User: What is the target, and where does the 69-residue minibinder sit on it?

Target sequence: MVEEQQVEQDQDLRADSSPCHSQEEQQVEEQQVEQEKDLIDDCNPCHSQEPSETPDDTNCQEKQKQELDLGMNNCQENQLEVKFPTPRTYLQILEPTGQDSYGMNYTGWHRKEQLDVSVTIVKDIEKRKDILQEVEVLELIRGHENVIGYYGAYYQRASVKKPHYEGLWISMERWNGVAVEDLIYTSEQYSLHESWIAYICKEVLKGLCHLENKKVIHHDLRPQNIILTTSADVKISDFSSATIGEMSHSTSGRIPYLAPEVLANFGKKTIWYNSKADIWSLGISALQMAEGYYPFSRFPQQKLMKRIMHGPAPVLLWDKWSDNFHSFVGQCLQKDPAWRPSAGKLLSHPFICKIFNERGVKSNIKWHLQ

Starting binder: RMREKYEQFKRTIGGKNKNFQRLLKYLEDLIKNFEDDDDDDDDDDDDEDDFRYFEEIIERYVERRRRRR

Modelled complex:
């Protein structure tokens, strides 16, 4: 199953999250395009709205009490149905769009939000605690313009008529645009204009402020996980590595973007760090937006840890960047996280708050992406 | 060896450009870090990787400057 899903590039690094591998198989069949549109109606067994009959659920809940085994660690469908509403009145599945390590993907319509969405159906969700944790993060941070949109998770029980739709339906924003990493790769000399970098960093900082307020640390901030839409909206994506809490000791994320204090956890000692780790990752991302590559990009990633932890902090190298940009990167890339400003303070940095002609920058981005 | 390359680079480009001076400062910090970390703990692969990184910075700067000319 190497479903080319990147198994090898993540496995060797180890520091990455462990995205699940599931099936991938095939387009089993496209002939059900219209049947997929009727899928929600075909869930008529769920029609009588909430789980009509579970006379024993009350007893189980009373006996368990605080067990916390209320379903997250359980592989029972009934506990999932208590935790997640059914999708029937919320989502309408439309066209299949493929498969990834999470499951089968579809376009869809969210009836309550009245917008197009992307829907992933995750089979055997009880075996995917990683995805359930990601959903918990998404619930906590939802509703900010600089975070990828999340429109709910819903559990569809098995249906005789459409059994392949069983599972947890995760509804996410459909967007048109590019990841910033792809934008860099297609730009002249692999370099973005400084004003575009400032605008992107500003919008990411607004998202990081939101994450910090919700006590979430992203852990994997990098240009691939920063989305730039055709409307020039900027959004942080991919919360599969994120943690809940003001402090973390996780080693998730990609080594080239990890702060020194995060890398210190690869030894035997547990070191707790806070959201300043994401500020370092933003600084590395800004360097990549400016000059095409993260530091030491031509060497194996495992050899970067010593250099990130013990060498001088990376800087902008080309002869073209403003004093404000140098200052901004210098503040993000301080080795001691206590010296890095918070995202909120960085929003007042001159590189960020003095963007010349921001409206023009957004127009140029829209024109470029159409 | 890094110091020899550094001095040659400094002489070849020359000038008081503020960004060039920032680059020189960073290169000097790299050299200093290498010399301070040059104890009995390094192996040859790390020393070569550090020199390659140092060289790459200079080479990219020179190439970009030539293209702008």
């Amino acid at each position: 199953m190497v479903e080319e899903q990147q198994v090898e590039q993540d496995q060797d690094l180890r520091a990455d999250s462990s995205p699940c591998h599931s099936q991938e198989e095939q387009q089993v069949e496209e002939q059900q395009v219209e049947q997929e549109k009727d899928l929600i109606d075909d869930c008529n067994p769920c029609h009588s709205q909430e789980p009509s009959e579970t006379p024993d659920d009350t007893n189980c809940q009373e006996k368990q009490k605080q067990e916390l085994d209320l379903g997250m660690n359980n592989c029972q469908e009934n506990q999932l149905e208590v935790k997640f509403p059914t999708p029937r009145t919320y989502l309408q599945i439309l066209e299949p769009t493929g498969q990834d390590s999470y499951g089968m993907n579809y376009t869809g319509w969210h009836r309550k939000e009245q917008l197009d969405v992307s829907v992933t159906i995750v089979k055997d969700i009880e075996k995917r605690k990683d995805i359930l944790q990601e959903v918990e993060v998404l619930e906590l941070i939802r509703g900010h313009e600089n975070v990828i949109g999340y429109y709910g998770a819903y559990y569809q029980r098995a249906s005789v008529k459409k059994p392949h739709y069983e599972g947890l339906w995760i509804s996410m924003e459909r967007w048109n645009g590019v990841a910033v990493e792809d934008l860099i790769y297609t730009s002249e000399q692999y370099s973005l204009h400084e004003s575009w970098i400032a605008y992107i960093c500003k919008e990411v900082l607004k998202g990081l402020c939101h994450l910090e307020n919700k006590k979430v640390i992203h852990h994997d901030l990098r240009p691939q996980n920063i989305i730039l839409t055709t409307s020039a909206d900027v959004k942080i994506s991919d919360f599969s590595s994120a943690t809940i809490g003001e402090m973390s000791h996780s080693t998730s994320g990609r080594i080239p973007y990890l702060a020194p204090e995060v890398l210190a956890n690869f030894g035997k000692k547990t070191i707790w760090y806070n959201s300043k780790a994401d500020i370092w990752s933003l600084g590395i991302s800004a360097l990549q937006m400016a000059e095409g590559y993260y530091p030491f990009s031509r060497f194996p990633q495992q050899k970067l840890m010593k250099r990130i932890m013990h060498g001088p902090a990376p800087v902008l190298l080309w002869d073209k960047w403003s004093d404000n940009f140098h200052s901004f990167v210098g503040q993000c890339l301080q080795k001691d996280p206590a010296w890095r400003p918070s995202a909120g303070k960085l929003l007042s940095h001159p590189f960020i708050c003095k963007i010349f002609n921001e409206r023009g920058v957004k127009s140029n981005i829209k024109w470029h992406l159409q | 060896r890094m110091r020899e390359k550094y001095e040659q680079f400094k002489r070849t480009i020359g000038g008081k450009n503020k960004n060039f001076q920032r680059l020189l400062k960073y290169l000097e910090d790299l050299i200093k870090n290498f010399e301070d970390d040059d104890d009995d703990d390094d192996d040859d692969d790390d020393d070569e990787d550090d020199f390659r990184y140092f060289e790459e910075i200079i080479e990219r700067y020179v190439e970009r400057r030539r293209r702008r000319r």

Model: The target is serine/threonine-protein kinase mig-15-like from Xenopus laevis. Its site is mostly loops, with nonpolar Phe296, Pro312 and Leu317, basic Lys303 and Arg307, and acidic Asp319 and Asp323. The binder meets it mainly through helices 2 and 3. Every verdict here comes from scoring the interface of a predicted structure, so neither structures nor outcomes are measured. All mutations are in the binder, and residues numbered above 69 are the target's.

User: What happens with alanine in place of Asn33, glutamate in place of Arg52 and serine in place of Arg68?

Model: The variant is about level by the score, so the start remains the running best. Ala33 and Ser68 give up hydrogen bonds to the target backbone at His310 and Asp319. Position 52 trades contact with Phe299 for a salt bridge to Arg298, which may compensate.

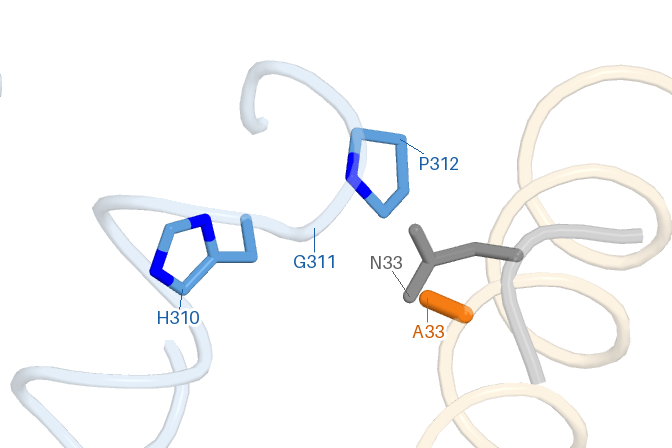
Alanine in place of Asn33 near target His310, Gly311 and Pro312, with the old side chain gray, the new orange and target residues blue. In every panel, a dashed line is a polar contact in that particular model; the discussion ignores those that don't recur across predictions.

User: And glutamate in place of Asp42, leucine in place of Asp49 and tyrosine in place of Arg65?

Model: This is superior by the score and becomes the running best. In helix 3, Asp49 touches Phe299 and pairs with Lys303, whereas Leu49 rests against Pro300 and Lys303. Leucine plausibly suits the proline ring and lysine's hydrocarbon stem. Positions 42 and 65 make no lasting target contact, though no mutation is tested alone.

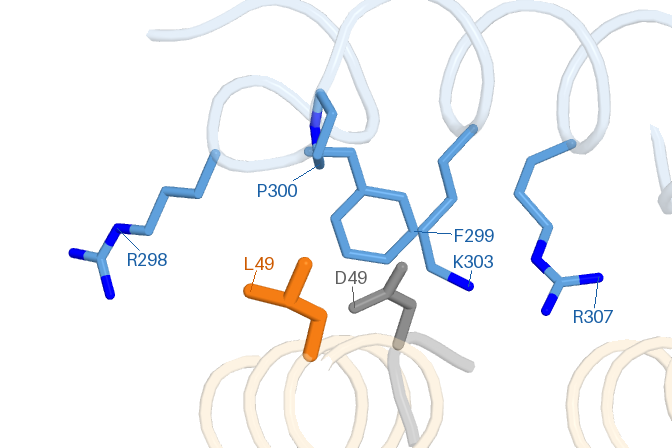
Leucine in place of Asp49, with target Phe299, Pro300 and Lys303.

User: What about glutamine in place of Asn33 and serine in place of Arg68?

Model: The score hardly moves, and neither is kept. In helix 2, Gln33 stays against Gly311 and Pro312 but lacks asparagine's hydrogen bonds to Arg307 and the His310 backbone. Ser68 lets go of Asp319. Those bonds appear dispensable here.

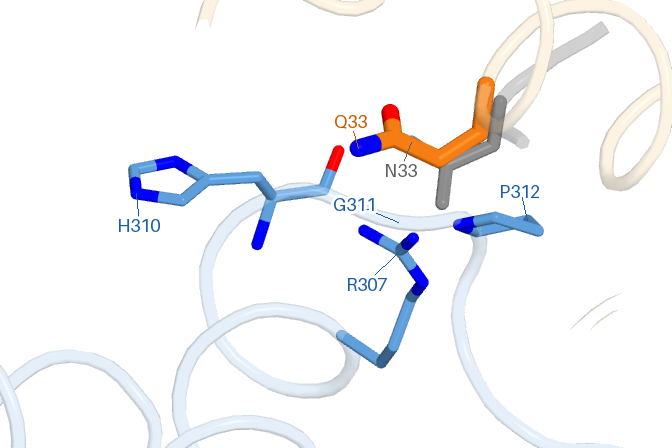
Glutamine in place of Asn33, with target Arg307, His310 and Pro312.

User: How do phenylalanine in place of Tyr61 and methionine in place of Arg64 fare?

Model: By the score the pair is superior, and both join the running best. Tyr61's hydrogen bond to Asp319 and Arg64's to Gln189 disappear, and both new helix 3 side chains lie against Trp318 and Asp319. Nonpolar contact with tryptophan may help, as may removing a positive charge near Lys320.

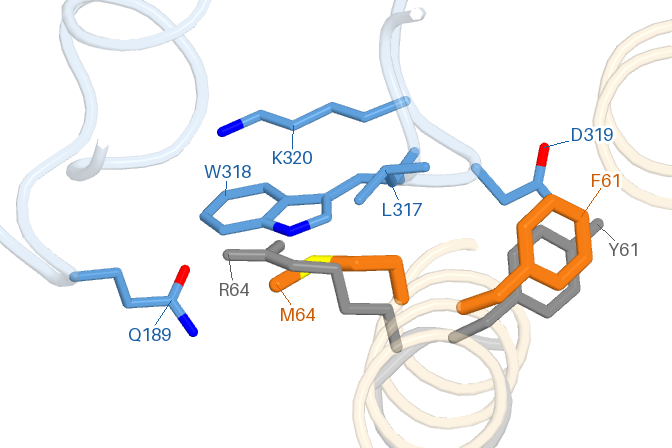
Phenylalanine in place of Tyr61 and methionine in place of Arg64, with target Trp318, Asp319 and Lys320.

User: What of glutamine in place of Asn33 with tyrosine in place of Phe34?

Model: It is roughly a tie, leaving the running best unchanged. Gln33 keeps the hydrogen bond to the His310 backbone but loses the one to Arg307. Where Phe34 leans on that arginine, Tyr34 only grazes it, suggesting that close contact there is optional.

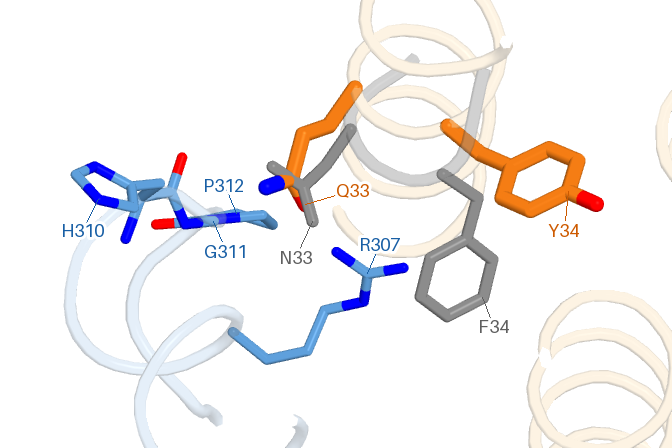
Glutamine in place of Asn33 and tyrosine in place of Phe34, with target Arg307 and His310.

User: Suppose there is glutamine in place of Asn33, arginine in place of Met64 and serine in place of Arg68?

Model: That variant is inferior by the score and is dropped. Gln33 loses its predecessor's hydrogen bonds, and Ser68 the salt bridge to Asp319. Arg64 regains Gln189 but sits near positive Lys320. Since the other two mutations are tolerated together in an earlier variant, arginine is the likeliest cause.

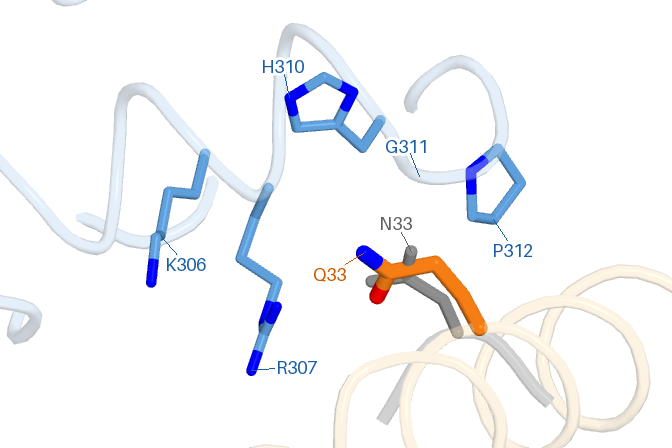
Glutamine in place of Asn33, with target Arg307, Gly311 and Pro312.

User: What follows from lysine in place of Asn19 and tryptophan in place of Leu23?

Model: The result is far inferior by the score, so the running best stands. Lys19 replaces hydrogen bonds to Asp319 and His326 with a salt bridge to Asp319. Leu23 touches just Leu317, while tryptophan also reaches Trp318, Asp319 and His326. The binder shifts, and its Lys18 parts from Asp323. The larger side chains may unseat helix 2 despite their new contacts.

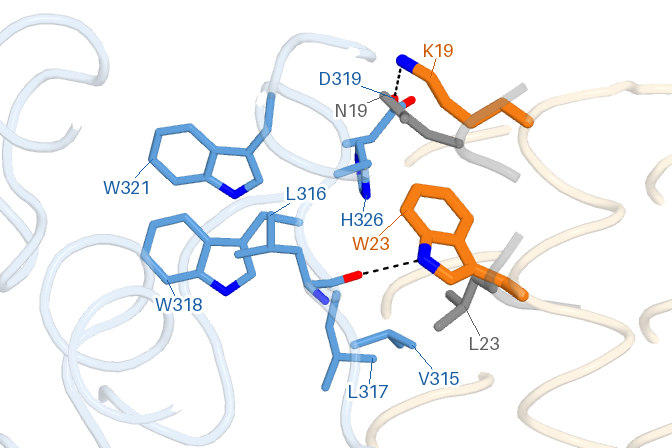
Lysine in place of Asn19 and tryptophan in place of Leu23, with target Leu317, Asp319 and His326.

User: And serine in place of Asn17, glutamine in place of Asn33 and arginine in place of Met64?

Model: Inferior by the score, this set is not kept. Ser17, in a binder loop, loses the hydrogen bond to Asp319, and Gln33 makes contact without hydrogen bonds. Arg64 bonds to Gln189 and retains Trp318 but leaves Asp319. Arginine is again suspect, though serine may contribute.

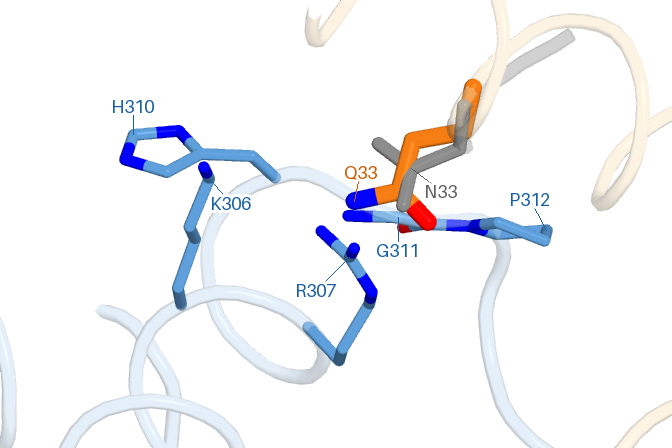
Glutamine in place of Asn33, with target Lys306, Arg307 and His310.

User: How about phenylalanine in place of Asp41, tyrosine in place of Glu56 and tyrosine in place of Ile57?

Model: They are far inferior to the running best by the score, and none carries forward. Phe41 finds a new contact with Lys306, but Tyr56 gives up glutamate's salt bridge to Arg298. Both tyrosines meet Leu317, Ile57's former partner, while binder Tyr26 loses it. Crowding and the lost charge pair are both plausible costs.

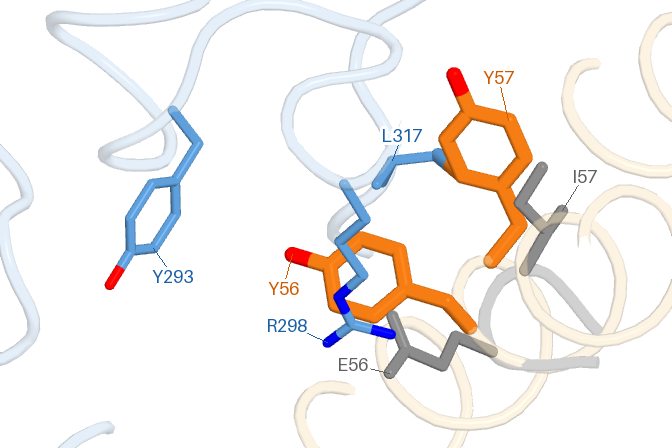
Tyrosines in place of Glu56 and Ile57, with target Tyr293, Arg298 and Leu317.

User: What about tryptophan in place of Leu23, tryptophan in place of Phe34 and valine in place of Ile57?

Model: By the score this is far inferior, and it is set aside. Positions 23 and 57 still touch Leu317, but the binder moves, Trp34 loses Arg307 and binder Asn33 loses its hydrogen bonds. Both Trp23 variants shift, hinting that the ring is too bulky, although neither isolates it.

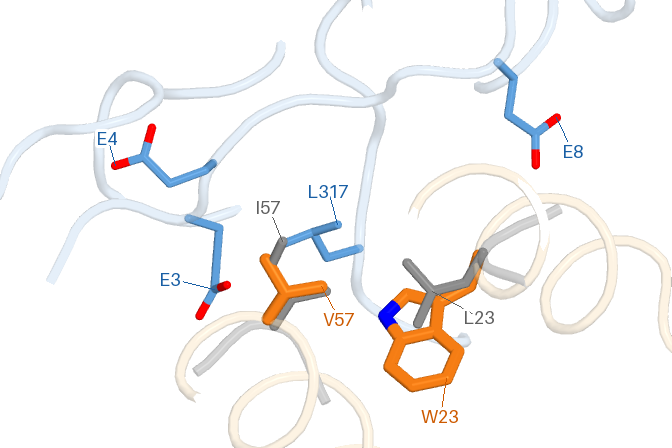
Tryptophan in place of Leu23 and valine in place of Ile57, with the old binder overlaid on the new pose and target Glu3, Glu4, Glu8 and Leu317.

User: What do phenylalanine in place of Asn33 and tyrosine in place of Met64 do?

Model: They make the design inferior by the score, so the running best holds. Phe33 keeps asparagine's neighbors, but its ring cannot form the same hydrogen bonds. Tyr64 stays on Trp318 and exchanges Asp319 for Lys320. Elsewhere, binder Leu49 comes away from Pro300. Either ring could be responsible.

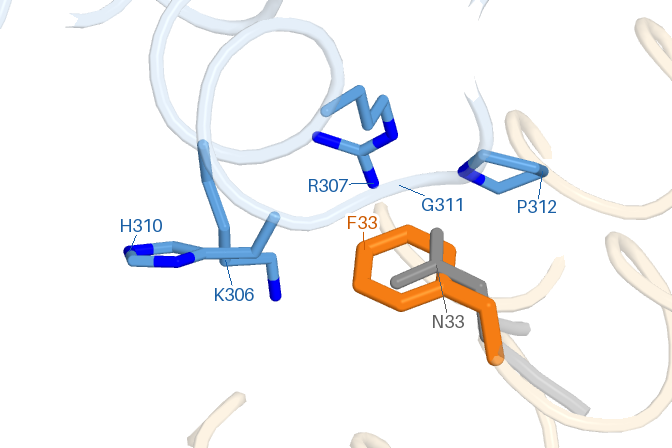
Phenylalanine in place of Asn33, with target Arg307, His310 and Pro312.

User: And leucine in place of Phe34, glutamate in place of Asp41 and methionine in place of Arg68?

Model: The score is essentially unchanged, as is the running best. Leu34 preserves contact with Arg307, and position 41 still has no stable target partner. Met68 only brushes Asp319, so arginine's salt bridge there seems to add little.

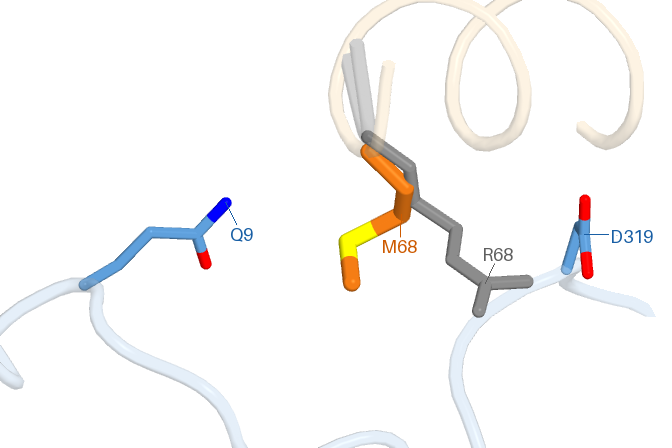
Methionine in place of Arg68, with the old binder overlaid on the new pose and target Gln9 and Asp319.

User: What happens with tyrosine in place of Phe34, arginine in place of Met64 and serine in place of Arg68?

Model: This combination proves inferior by the score and is discarded. Tyr34 loses Arg307, Ser68 scarcely reaches Asp319, and Arg64 bonds to Gln189 while approaching Lys320. Every variant restoring Arg64 falls behind, suggesting that its hydrogen bond does not repay placing a charge here.

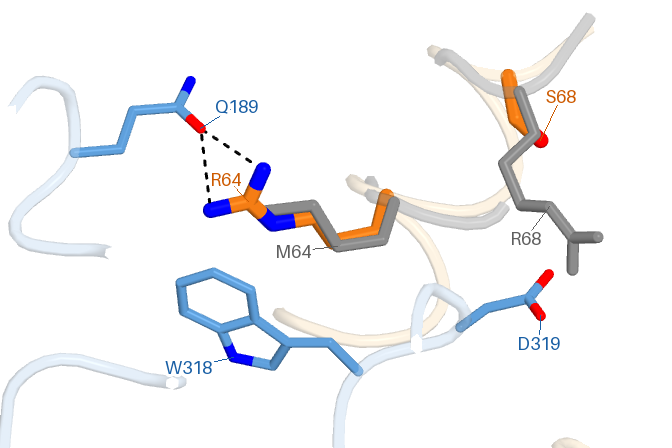
Arginine in place of Met64 and serine in place of Arg68, with target Gln189, Trp318 and Asp319.

User: How do serine in place of Arg22, aspartate in place of Ile57 and valine in place of Glu63 fare?

Model: The variant is far inferior by the score and goes no further. Its placement is too uncertain to describe new contacts. In the running best, Arg22 pairs with Asp323 and touches His326, Ile57 meets Leu317, and Glu63 skims Gln189. Losing that salt bridge or putting a charge beside leucine could each hurt.

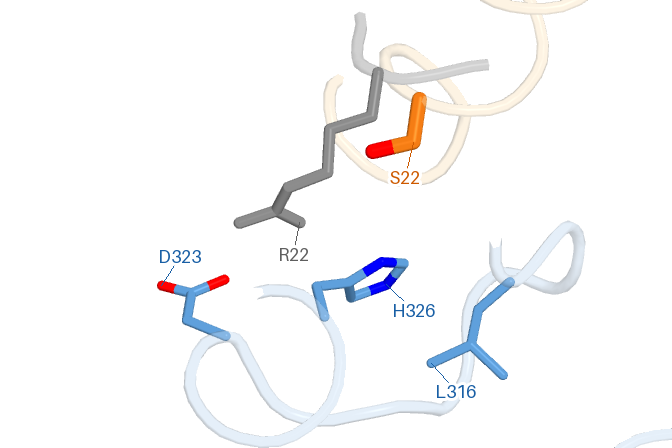
Serine in place of Arg22, with target Leu316, Asp323 and His326.

User: What of glutamate in place of Phe34 and threonine in place of Met64?

Model: They come out about even by the score and are not adopted. Glu34 loses contact with Arg307 despite their opposite charges. Thr64 keeps methionine's contacts with Trp318 and Asp319 and adds a hydrogen bond to the latter's backbone, so a small uncharged residue apparently serves too.

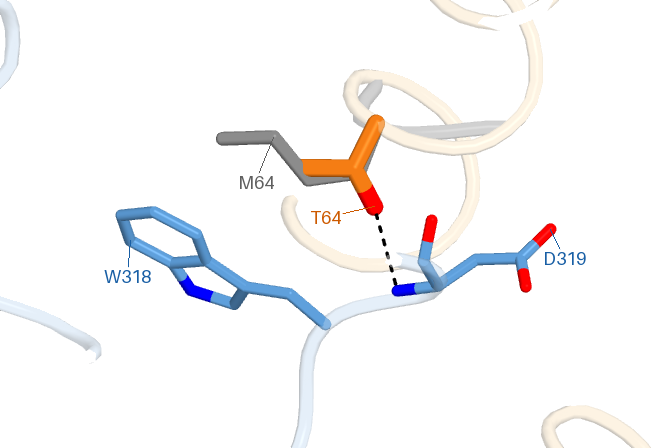
Threonine in place of Met64, with the old binder overlaid on the new pose and target Trp318 and Asp319.

User: Which design is best overall?

Model: The one carrying Glu42, Leu49, Phe61, Met64 and Tyr65. It is far superior to the start by the score, and its interface is predicted with confidence.

Its sequence: RMREKYEQFKRTIGGKNKNFQRLLKYLEDLIKNFEDDDDDDEDDDDDELDFRYFEEIIERFVEMYRRRR

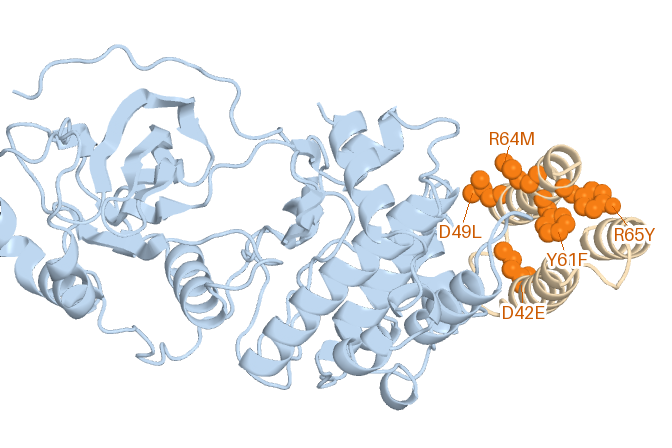
The whole final complex, with the target pale blue, the binder pale orange and side chains that differ from the start as orange spheres.

User: What does this target want from a binder?

Model: The predictions favor medium-sized aliphatic residues, Leu23 and Ile57, against target Leu317, with binder Tyr26, Leu30 and Tyr53, never varied, covering the nearby nonpolar surface. They also favor leucine at 49 beside Pro300, phenylalanine at 61 against Trp318, and uncharged methionine or threonine at 64.

Around these, the favored designs keep matched polar partners: binder Asn19 with Asp319 and His326, Arg22 with Asp323, and Glu56 with Arg298. Positions 34 and 68 appear permissive, and 33 accepts glutamine.

Because the mutations come in groups, individual preferences remain inferences. With that caution, the predictions argue against arginine at 64, large rings crowding Leu317, aromatics at 33 and 64 together, a charge at 57, and giving up those polar pairs.